# Reading a minibinder interface on a CPCC domain protein, one variant at a time

The target is a cysteine-rich CPCC domain-containing protein from Methylorubrum (the sequence may be one domain of it), and the binder is a 67-residue minibinder.

Target sequence: MDTDSSRADHSCPCCRCLTLDERGRFEIGPVCFWEDDGQDDRDADIVRGGPNRGLSLTEARRNYATCGAADPIDLPHVRPPTASER
Starting binder, the first baseline: SEKERIFALVAREIEENDIRDLNKAYRIGRELVEEELPKDADEEYVDEFFDDLKTFVFDVLQRMKAQ

This is the structural model for those sequences.
Amino acid sequence: MDTDSSRADHSCPCCRCLTLDERGRFEIGPVCFWEDDGQDDRDADIVRGGPNRGLSLTEARRNYATCGAADPIDLPHVRPPTASER
Amino acid sequence: SEKERIFALVAREIEENDIRDLNKAYRIGRELVEEELPKDADEEYVDEFFDDLKTFVFDVLQRMKAQ
Repeated sequence: MDTDSSRADHSCPCCRCLTLDERGRFEIGPVCFWEDDGQDDRDADIVRGGPNRGLSLTEARRNYATCGAADPIDLPHVRPPTASER
Repeated sequence: SEKERIFALVAREIEENDIRDLNKAYRIGRELVEEELPKDADEEYVDEFFDDLKTFVFDVLQRMKAQ
């Protein structure tokens, strides 16, 4: 329990990289800059507002595939995944 | 302004504690904002405040890396 808490165990729903310690805790994915409000495939088309502004997860996934960020305005804040995050 | 004051507190906590991890720093920032903002603050104002916080925290960490 106490030995590997420094390694992310969960995939970000936007970029699929292993960057999150928990789902649904408003963690920011460091690769794509999506803030994890708990959205996933079942509610991906819903725009919740709040932490991800006017984006649905579906749109964020498309943006990531196109430009490398969940939202293009956050391109200065993203980075490539490490080998362990893939 | 209120944002400038609160963000200065956030930056101080991050810098004084040498926080380098984005999510640790962001969690500290969110906790301070929640303590300082009125509980009845307008939802849209609060959303914009947290959105600004994300980029502010990122920028603090980038400055610390440059030093």

All structures and outcomes here are computed by modelling, and no experiment has confirmed any of them.

## Helix 2 and helix 3 over the target's strands

The first variant combines Y26F, K54L and F58S. In the baseline, the binder's Y26 (helix 2) packs on the target's I28 and E35 and hydrogen-bonds to E35. K54 (helix 3) packs on I28 and F33, forms a salt bridge with E35 and hydrogen-bonds to the backbone of P51, though it sits near the like-charged R53. F58, also in helix 3, packs on H77. Together the substitutions are predicted to be highly damaging, and the baseline stays. The model no longer places the binder with confidence, so there are no new contacts to read. One likely factor is that Y26F and K54L both remove polar groups that served E35, but the trio can't be separated.

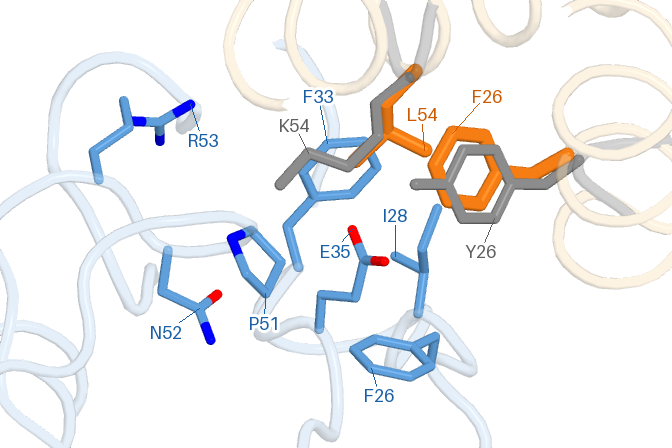
Y26F and K54L near the target's F26, I28, F33, E35, P51, N52 and R53, with old side chains in gray, new ones in orange and target residues in blue. Each close-up shows one of several predicted models, with close polar atoms joined by dashes; the text goes by what most predictions agree on, which may be fewer bonds.

Next comes L22I alone. L22, in helix 2, packs on the target's I28. Predicted affinity falls, so the baseline is kept. I22 has only marginal contact with I28. Leucine and isoleucine are equally greasy but branch at different points, so shape is the probable issue.

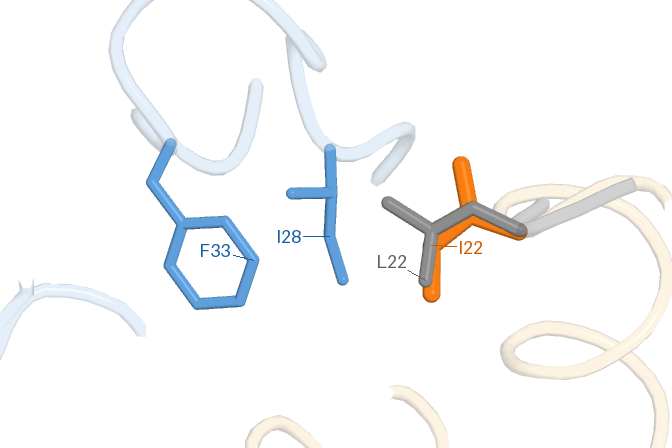
L22I beside the target's I28 and F33.

The third variant carries R12E, N23L and Y26H. The binder's R12 (helix 1) has no steady target contact. N23 (helix 2) packs on the target's E27 and hydrogen-bonds to the backbone of I28, while Y26 is as before. The set is predicted to diminish binding and is dropped. L23 now packs on L20 and E27 without the hydrogen bond, whereas H26 keeps all of tyrosine's listed contacts. Elsewhere, L22 gains P30 and the binder's R27 gains a salt bridge with E27, but K54 loses its bridge to E35. That lost charge pairing may matter, though the contacts don't say which substitution is responsible.

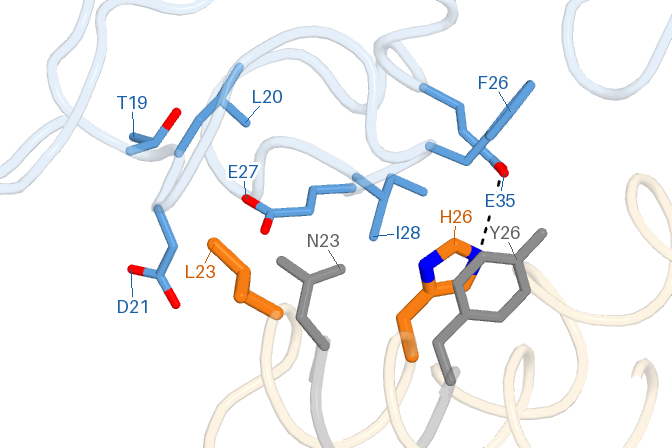
Y26H and N23L with the target's T19, L20, D21, F26, E27, I28 and E35.

## Helix 3 near H77 and G50

Now F7L and F58S are paired. The binder's F7 (helix 1) has no steady target contact; F58 packs on the target's H77. This variant brings a predicted gain and becomes the new baseline. S58 packs on F33 and H77 and hydrogen-bonds to H77. Elsewhere, L22 picks up P30 and Q62 hydrogen-bonds to the backbone of P76, while D47 loses its packing on G50. A small polar side chain that can hydrogen-bond plausibly suits H77, but a contribution from F7L isn't excluded.

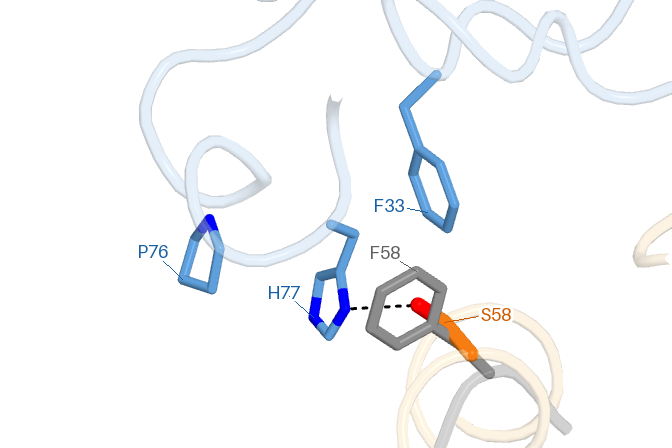
F58S near the target's F33, P76 and H77.

On this new baseline, L22G joins D47Q. L22 packs on the target's I28 and P30; D47 (helix 3) only grazes G50. The pair is predicted to be severely harmful, so neither is carried forward. No reliable binding pose emerges. Glycine has no side chain to fill leucine's place, which is a reasonable suspect, but D47Q isn't tested separately.

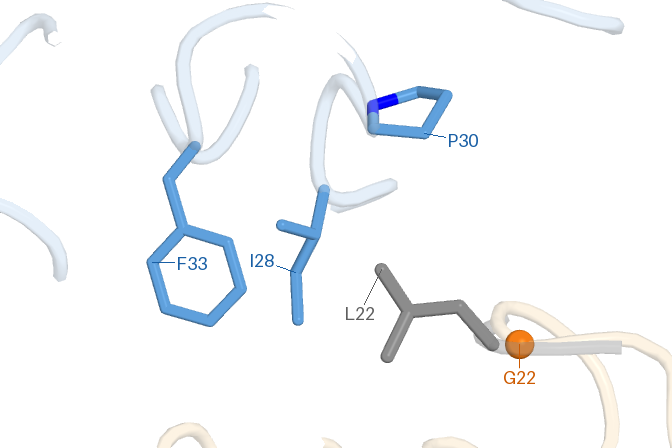
L22G, laid onto the baseline's pose, with the target's I28, P30 and F33.

T55P is tried alone. T55 sits in helix 3 and packs on the target's H77. Predicted affinity falls sharply, and the baseline is unchanged. The modelled complex loses its confident placement. Proline lacks the backbone NH that helices use for hydrogen bonding, so a disturbed helix is the likely cause.

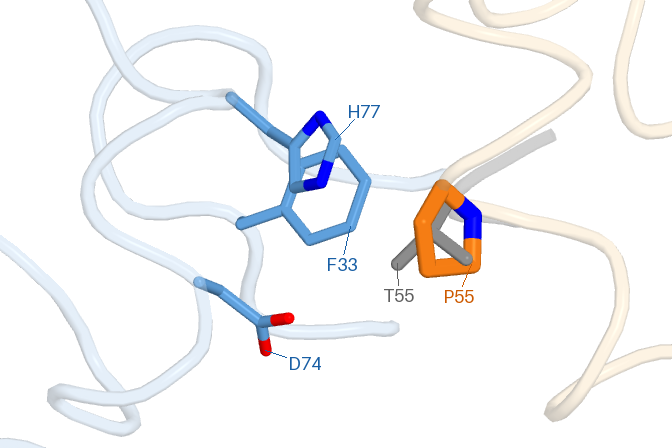
T55P, laid onto the baseline's pose, near the target's F33, D74 and H77.

## R30, L22 and the contacts with R53

R30P puts the same residue type into helix 2. The binder's R30 forms a salt bridge with the target's E35. The substitution is predicted to be damaging, and the baseline stays. P30 has no steady target contact, and D51 in helix 3 also loses its packing on R53. Proline takes away the positive charge that paired with E35 and is a poor fit within a helix; either could contribute.

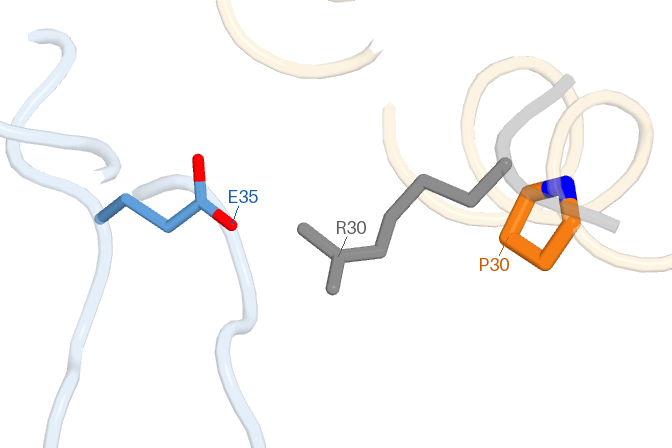
R30P beside the target's E35.

The next variant has L22F, T55D and S58F, the last restoring the starting residue. L22 packs on the target's I28 and P30, T55 on H77, and S58 on F33 and H77 with a hydrogen bond to H77. A large predicted loss follows, and the baseline holds. F22 trades P30 for F33, D55 still packs on H77 but sits near the like-charged D74, and F58 keeps only H77. K54's packing on F33 and Q62's hydrogen bond to P76 also go. Charge repulsion at D74 is one plausible cost among several.

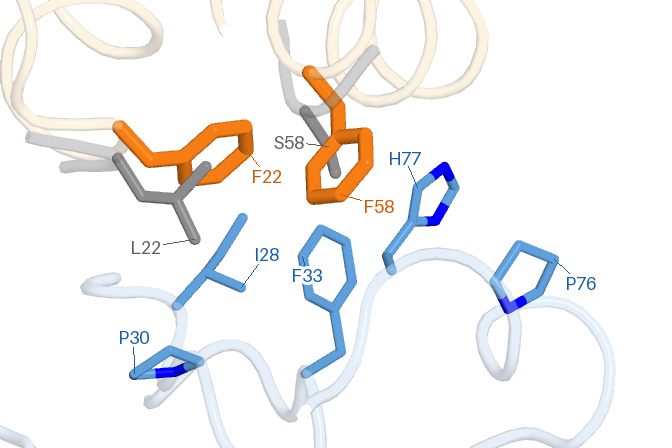
L22F and S58F with the target's I28, P30, F33, P76 and H77.

N23L returns, this time with D51A. N23 packs on the target's E27 and hydrogen-bonds to the backbone of I28; D51 (helix 3) packs on R53 and forms a salt bridge with it. Together they are predicted to weaken binding greatly, so the baseline survives. The pose shifts: L23 packs on I28, P30 and F33, while L22 leaves I28 and P30 for H77. A51 keeps only a hydrogen bond from its own backbone to R53, although the binder's D52 gains a salt bridge there. K54 no longer packs on F33. Losing the acid at 51 may hurt, but the mixed contacts don't settle it.

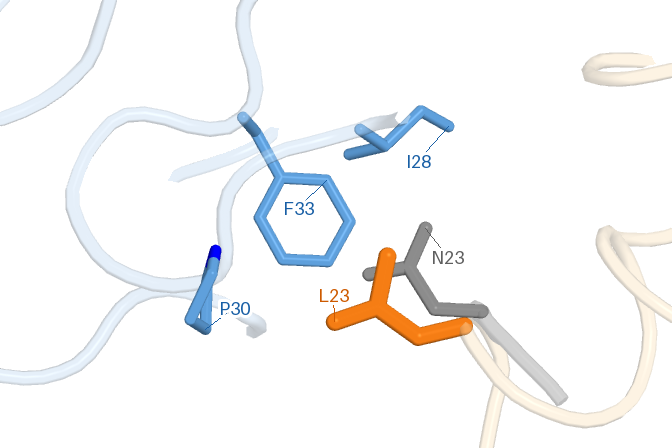
N23L, with the old binder laid onto the new pose, near the target's I28, P30 and F33.

L22F then appears with D51I. The old contacts are the same: L22 on the target's I28 and P30, D51 on R53 with a salt bridge. The pair is predicted to be very harmful and is set aside. F22 packs on I28 and F33, and I51 packs on G50, P51 and R53. D47 regains G50, but K54 loses its salt bridge with E35 and S58 its packing on F33. Isoleucine cannot pair with R53's charge, a likely part of the loss.

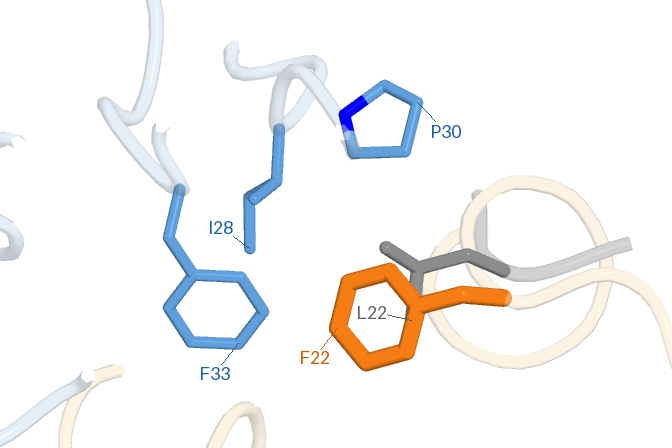
L22F with the target's I28, P30 and F33.

## Around E35, D74 and H77

K54R comes with T55P. K54 packs on the target's I28 and F33, bridges to E35 and hydrogen-bonds to the backbone of P51; T55 packs on H77. The outcome is a steep predicted loss, leaving the baseline in place. No trustworthy pose results. T55P does similar harm alone, so proline is the simplest explanation, and K54R remains unjudged.

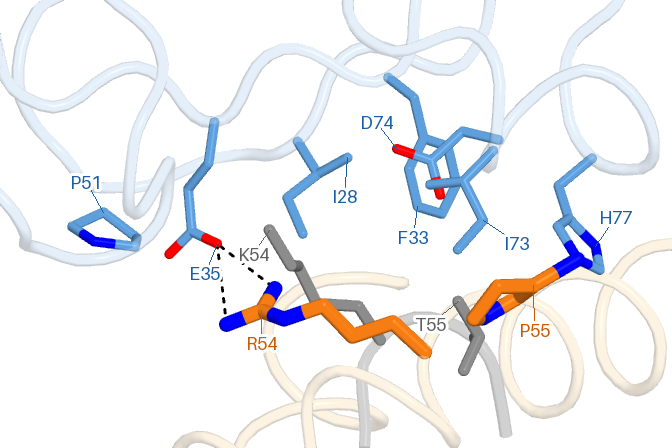
K54R and T55P near the target's I28, F33, E35, P51, I73, D74 and H77.

Another variant joins Y26A, S58Q and D59H. Y26 packs on the target's I28 and E35 with a hydrogen bond to E35, S58 packs on F33 and H77 with a hydrogen bond to H77, and D59 (helix 3) has slight contact with H77. This set is predicted to be strongly damaging, and the baseline remains. Its placement is too uncertain to interpret. Alanine offers neither tyrosine's ring nor its hydroxyl, a probable contributor, but the three are not separated.

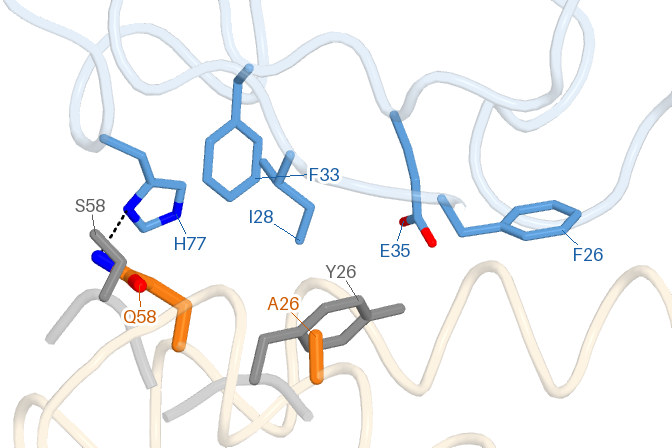
S58Q and Y26A with the target's F26, I28, F33, E35 and H77.

## Position 47 and the far end of helix 3

D47L is a single substitution. The binder's D47 has only slight contact with the target's G50. It is predicted to boost binding and is carried forward as the new baseline. L47 packs properly on G50. Leucine is larger and nonpolar, which probably suits this contact better than a charged side chain with no partner.

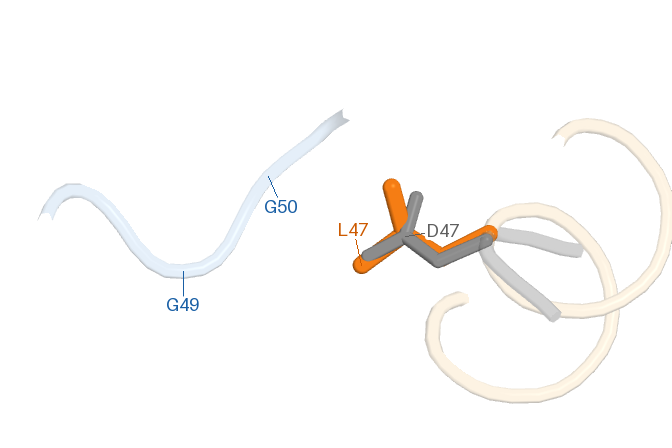
D47L beside the target's G49 and G50.

T55N and S58Y follow together. T55 packs on the target's H77; S58 packs on F33 and H77 and hydrogen-bonds to H77. Predicted affinity drops, and the baseline stands. N55 still packs on H77. Y58 packs on H77 and hydrogen-bonds to the backbone of P76, but the F33 packing and H77 hydrogen bond are gone, as are L22's contact with P30 and Q62's hydrogen bond to P76. Tyrosine's bulk may be what displaces these neighbors.

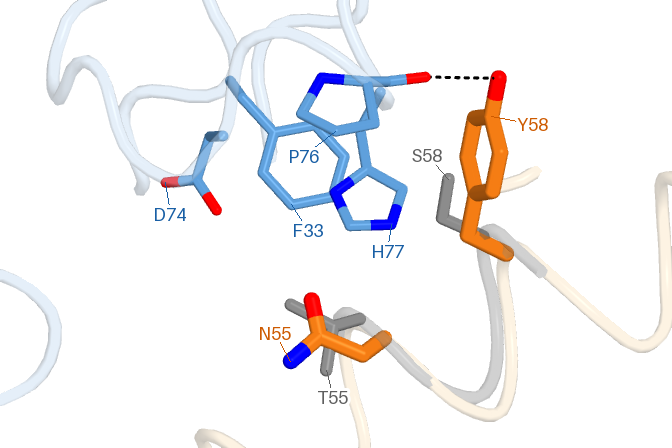
S58Y and T55N near the target's F33, D74, P76 and H77.

## The loop and helix 2

Here D21R, Y26W and R30W are combined. D21, in a loop, has no steady target contact. Y26 packs on the target's I28 and E35 and hydrogen-bonds to E35; R30 packs on F26 and forms a salt bridge with E35. Together they are predicted to be very damaging and are rejected. The model finds no dependable pose. R30W deletes a positive charge facing E35, which likely contributes.

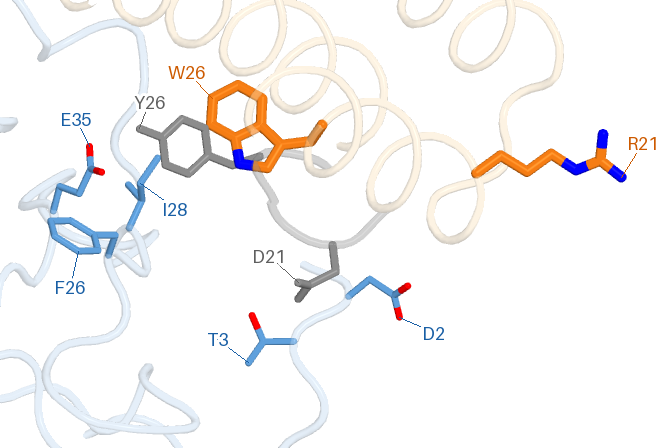
D21R and Y26W, laid onto the baseline's pose, with the target's D2, T3, F26, I28 and E35.

The next set is R20I, L22K and Q62M. R20 (loop) has no steady target contact, L22 packs on the target's I28, P30 and F33, and Q62 (helix 3) hydrogen-bonds to the backbone of P76. A severe predicted loss keeps the baseline as it is. Confidence in the binding pose disappears. Lysine puts a charge among nonpolar residues, a plausible problem, though Q62M also removes a hydrogen-bonding side chain.

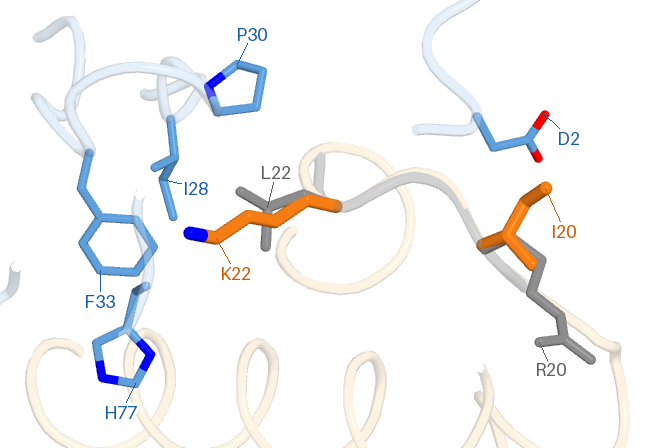
L22K and R20I, laid onto the baseline's pose, near the target's D2, I28, P30, F33 and H77.

Y26H is now tested alone, with Y26 still packing on the target's I28 and E35 and hydrogen-bonding to E35. It is predicted to be highly harmful, so tyrosine stays. H26 keeps the packing, but its hydrogen bond goes to the backbone of F26 instead of E35. L47 loses G50 and K54 loses its bridge to E35. Histidine's smaller, more polar ring is probably a poorer match here.

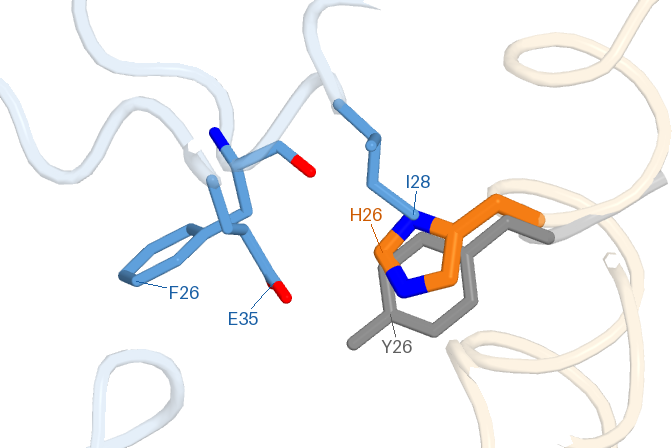
Y26H with the target's F26, I28 and E35.

D21A, Y26E and R30K come next. D21 has no steady target contact; Y26 and R30 both engage the target's E35, and R30 also packs on F26. The trio carries a heavy predicted penalty and is discarded. No firm pose is found. Glutamate at 26 would place a negative charge near E35, so repulsion is a fair inference, with the other two changes unresolved.

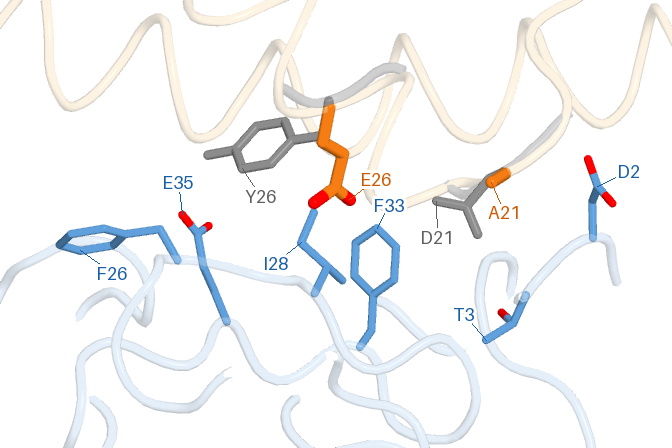
Y26E and D21A, laid onto the baseline's pose, near the target's D2, T3, F26, I28, F33 and E35.

## Positions 23, 46 and 54

This variant combines N23L, V46T and K54R. N23 packs on the target's E27 and I28 and hydrogen-bonds to the backbone of I28. V46 (helix 3) has no steady target contact. K54 packs on I28 and F33, bridges to E35 and hydrogen-bonds to the backbone of P51, close to R53. Predicted affinity rises, and all three substitutions enter the baseline. The pose shifts: L23 packs on I28, P30 and F33, T46 packs on F26, and R54 forms salt bridges with both E35 and D74 while hydrogen-bonding to the backbone of F33. L22 moves from I28 and P30 to H77. R30 exchanges its E35 bridge for a hydrogen bond to the backbone of R25. Arginine's pairing with two acids is an attractive explanation, but the gain belongs to the set.

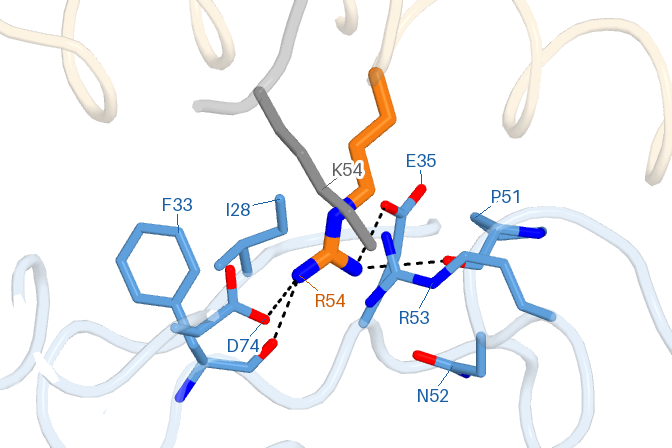
K54R with the target's I28, F33, E35, P51, N52, R53 and D74.

This is the best design overall, with a large predicted gain over the start. It carries F7L, N23L, V46T, D47L, K54R and F58S.

Final binder: SEKERILALVAREIEENDIRDLLKAYRIGRELVEEELPKDADEEYTLEFFDDLRTFVSDVLQRMKAQ

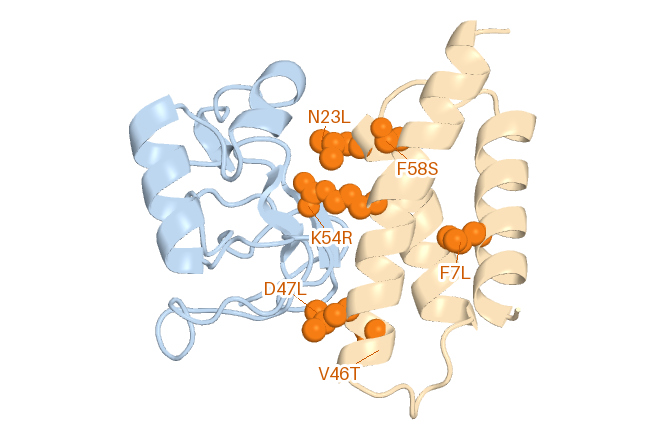
The whole final complex, with the target in pale blue, the binder in pale orange and the side chains that differ from the start as orange spheres.

## What this target wants from a binder

The predictions favor a nonpolar patch on helix 2 over the target's I28, P30 and F33. Leucine at 22 outperforms every replacement tried, though only isoleucine is tested alone. Leucine at 23 appears in both losing and winning sets, so its value seems to depend on its companions and the pose.

Y26 is the clearest position to preserve: it combines an aromatic ring with a hydrogen bond to E35, and even histidine alone is predicted to cost a lot. Near the same acid, positive side chains at 30 and 54 look favorable, with arginine at 54 also reaching D74 in the final model.

On helix 3, leucine at 47 is favored by a single-substitution test. Small, polar serine at 58 looks better than bulkier choices, although always in combination. Keeping the acid at 51 seems prudent, but both replacements came with other changes, and the final model no longer shows its salt bridge with R53.

What to avoid is proline within either binding helix, negative charge near E35 or D74, and charge or missing bulk at position 22. The proline warning rests on single substitutions; the others are inferences from combined changes.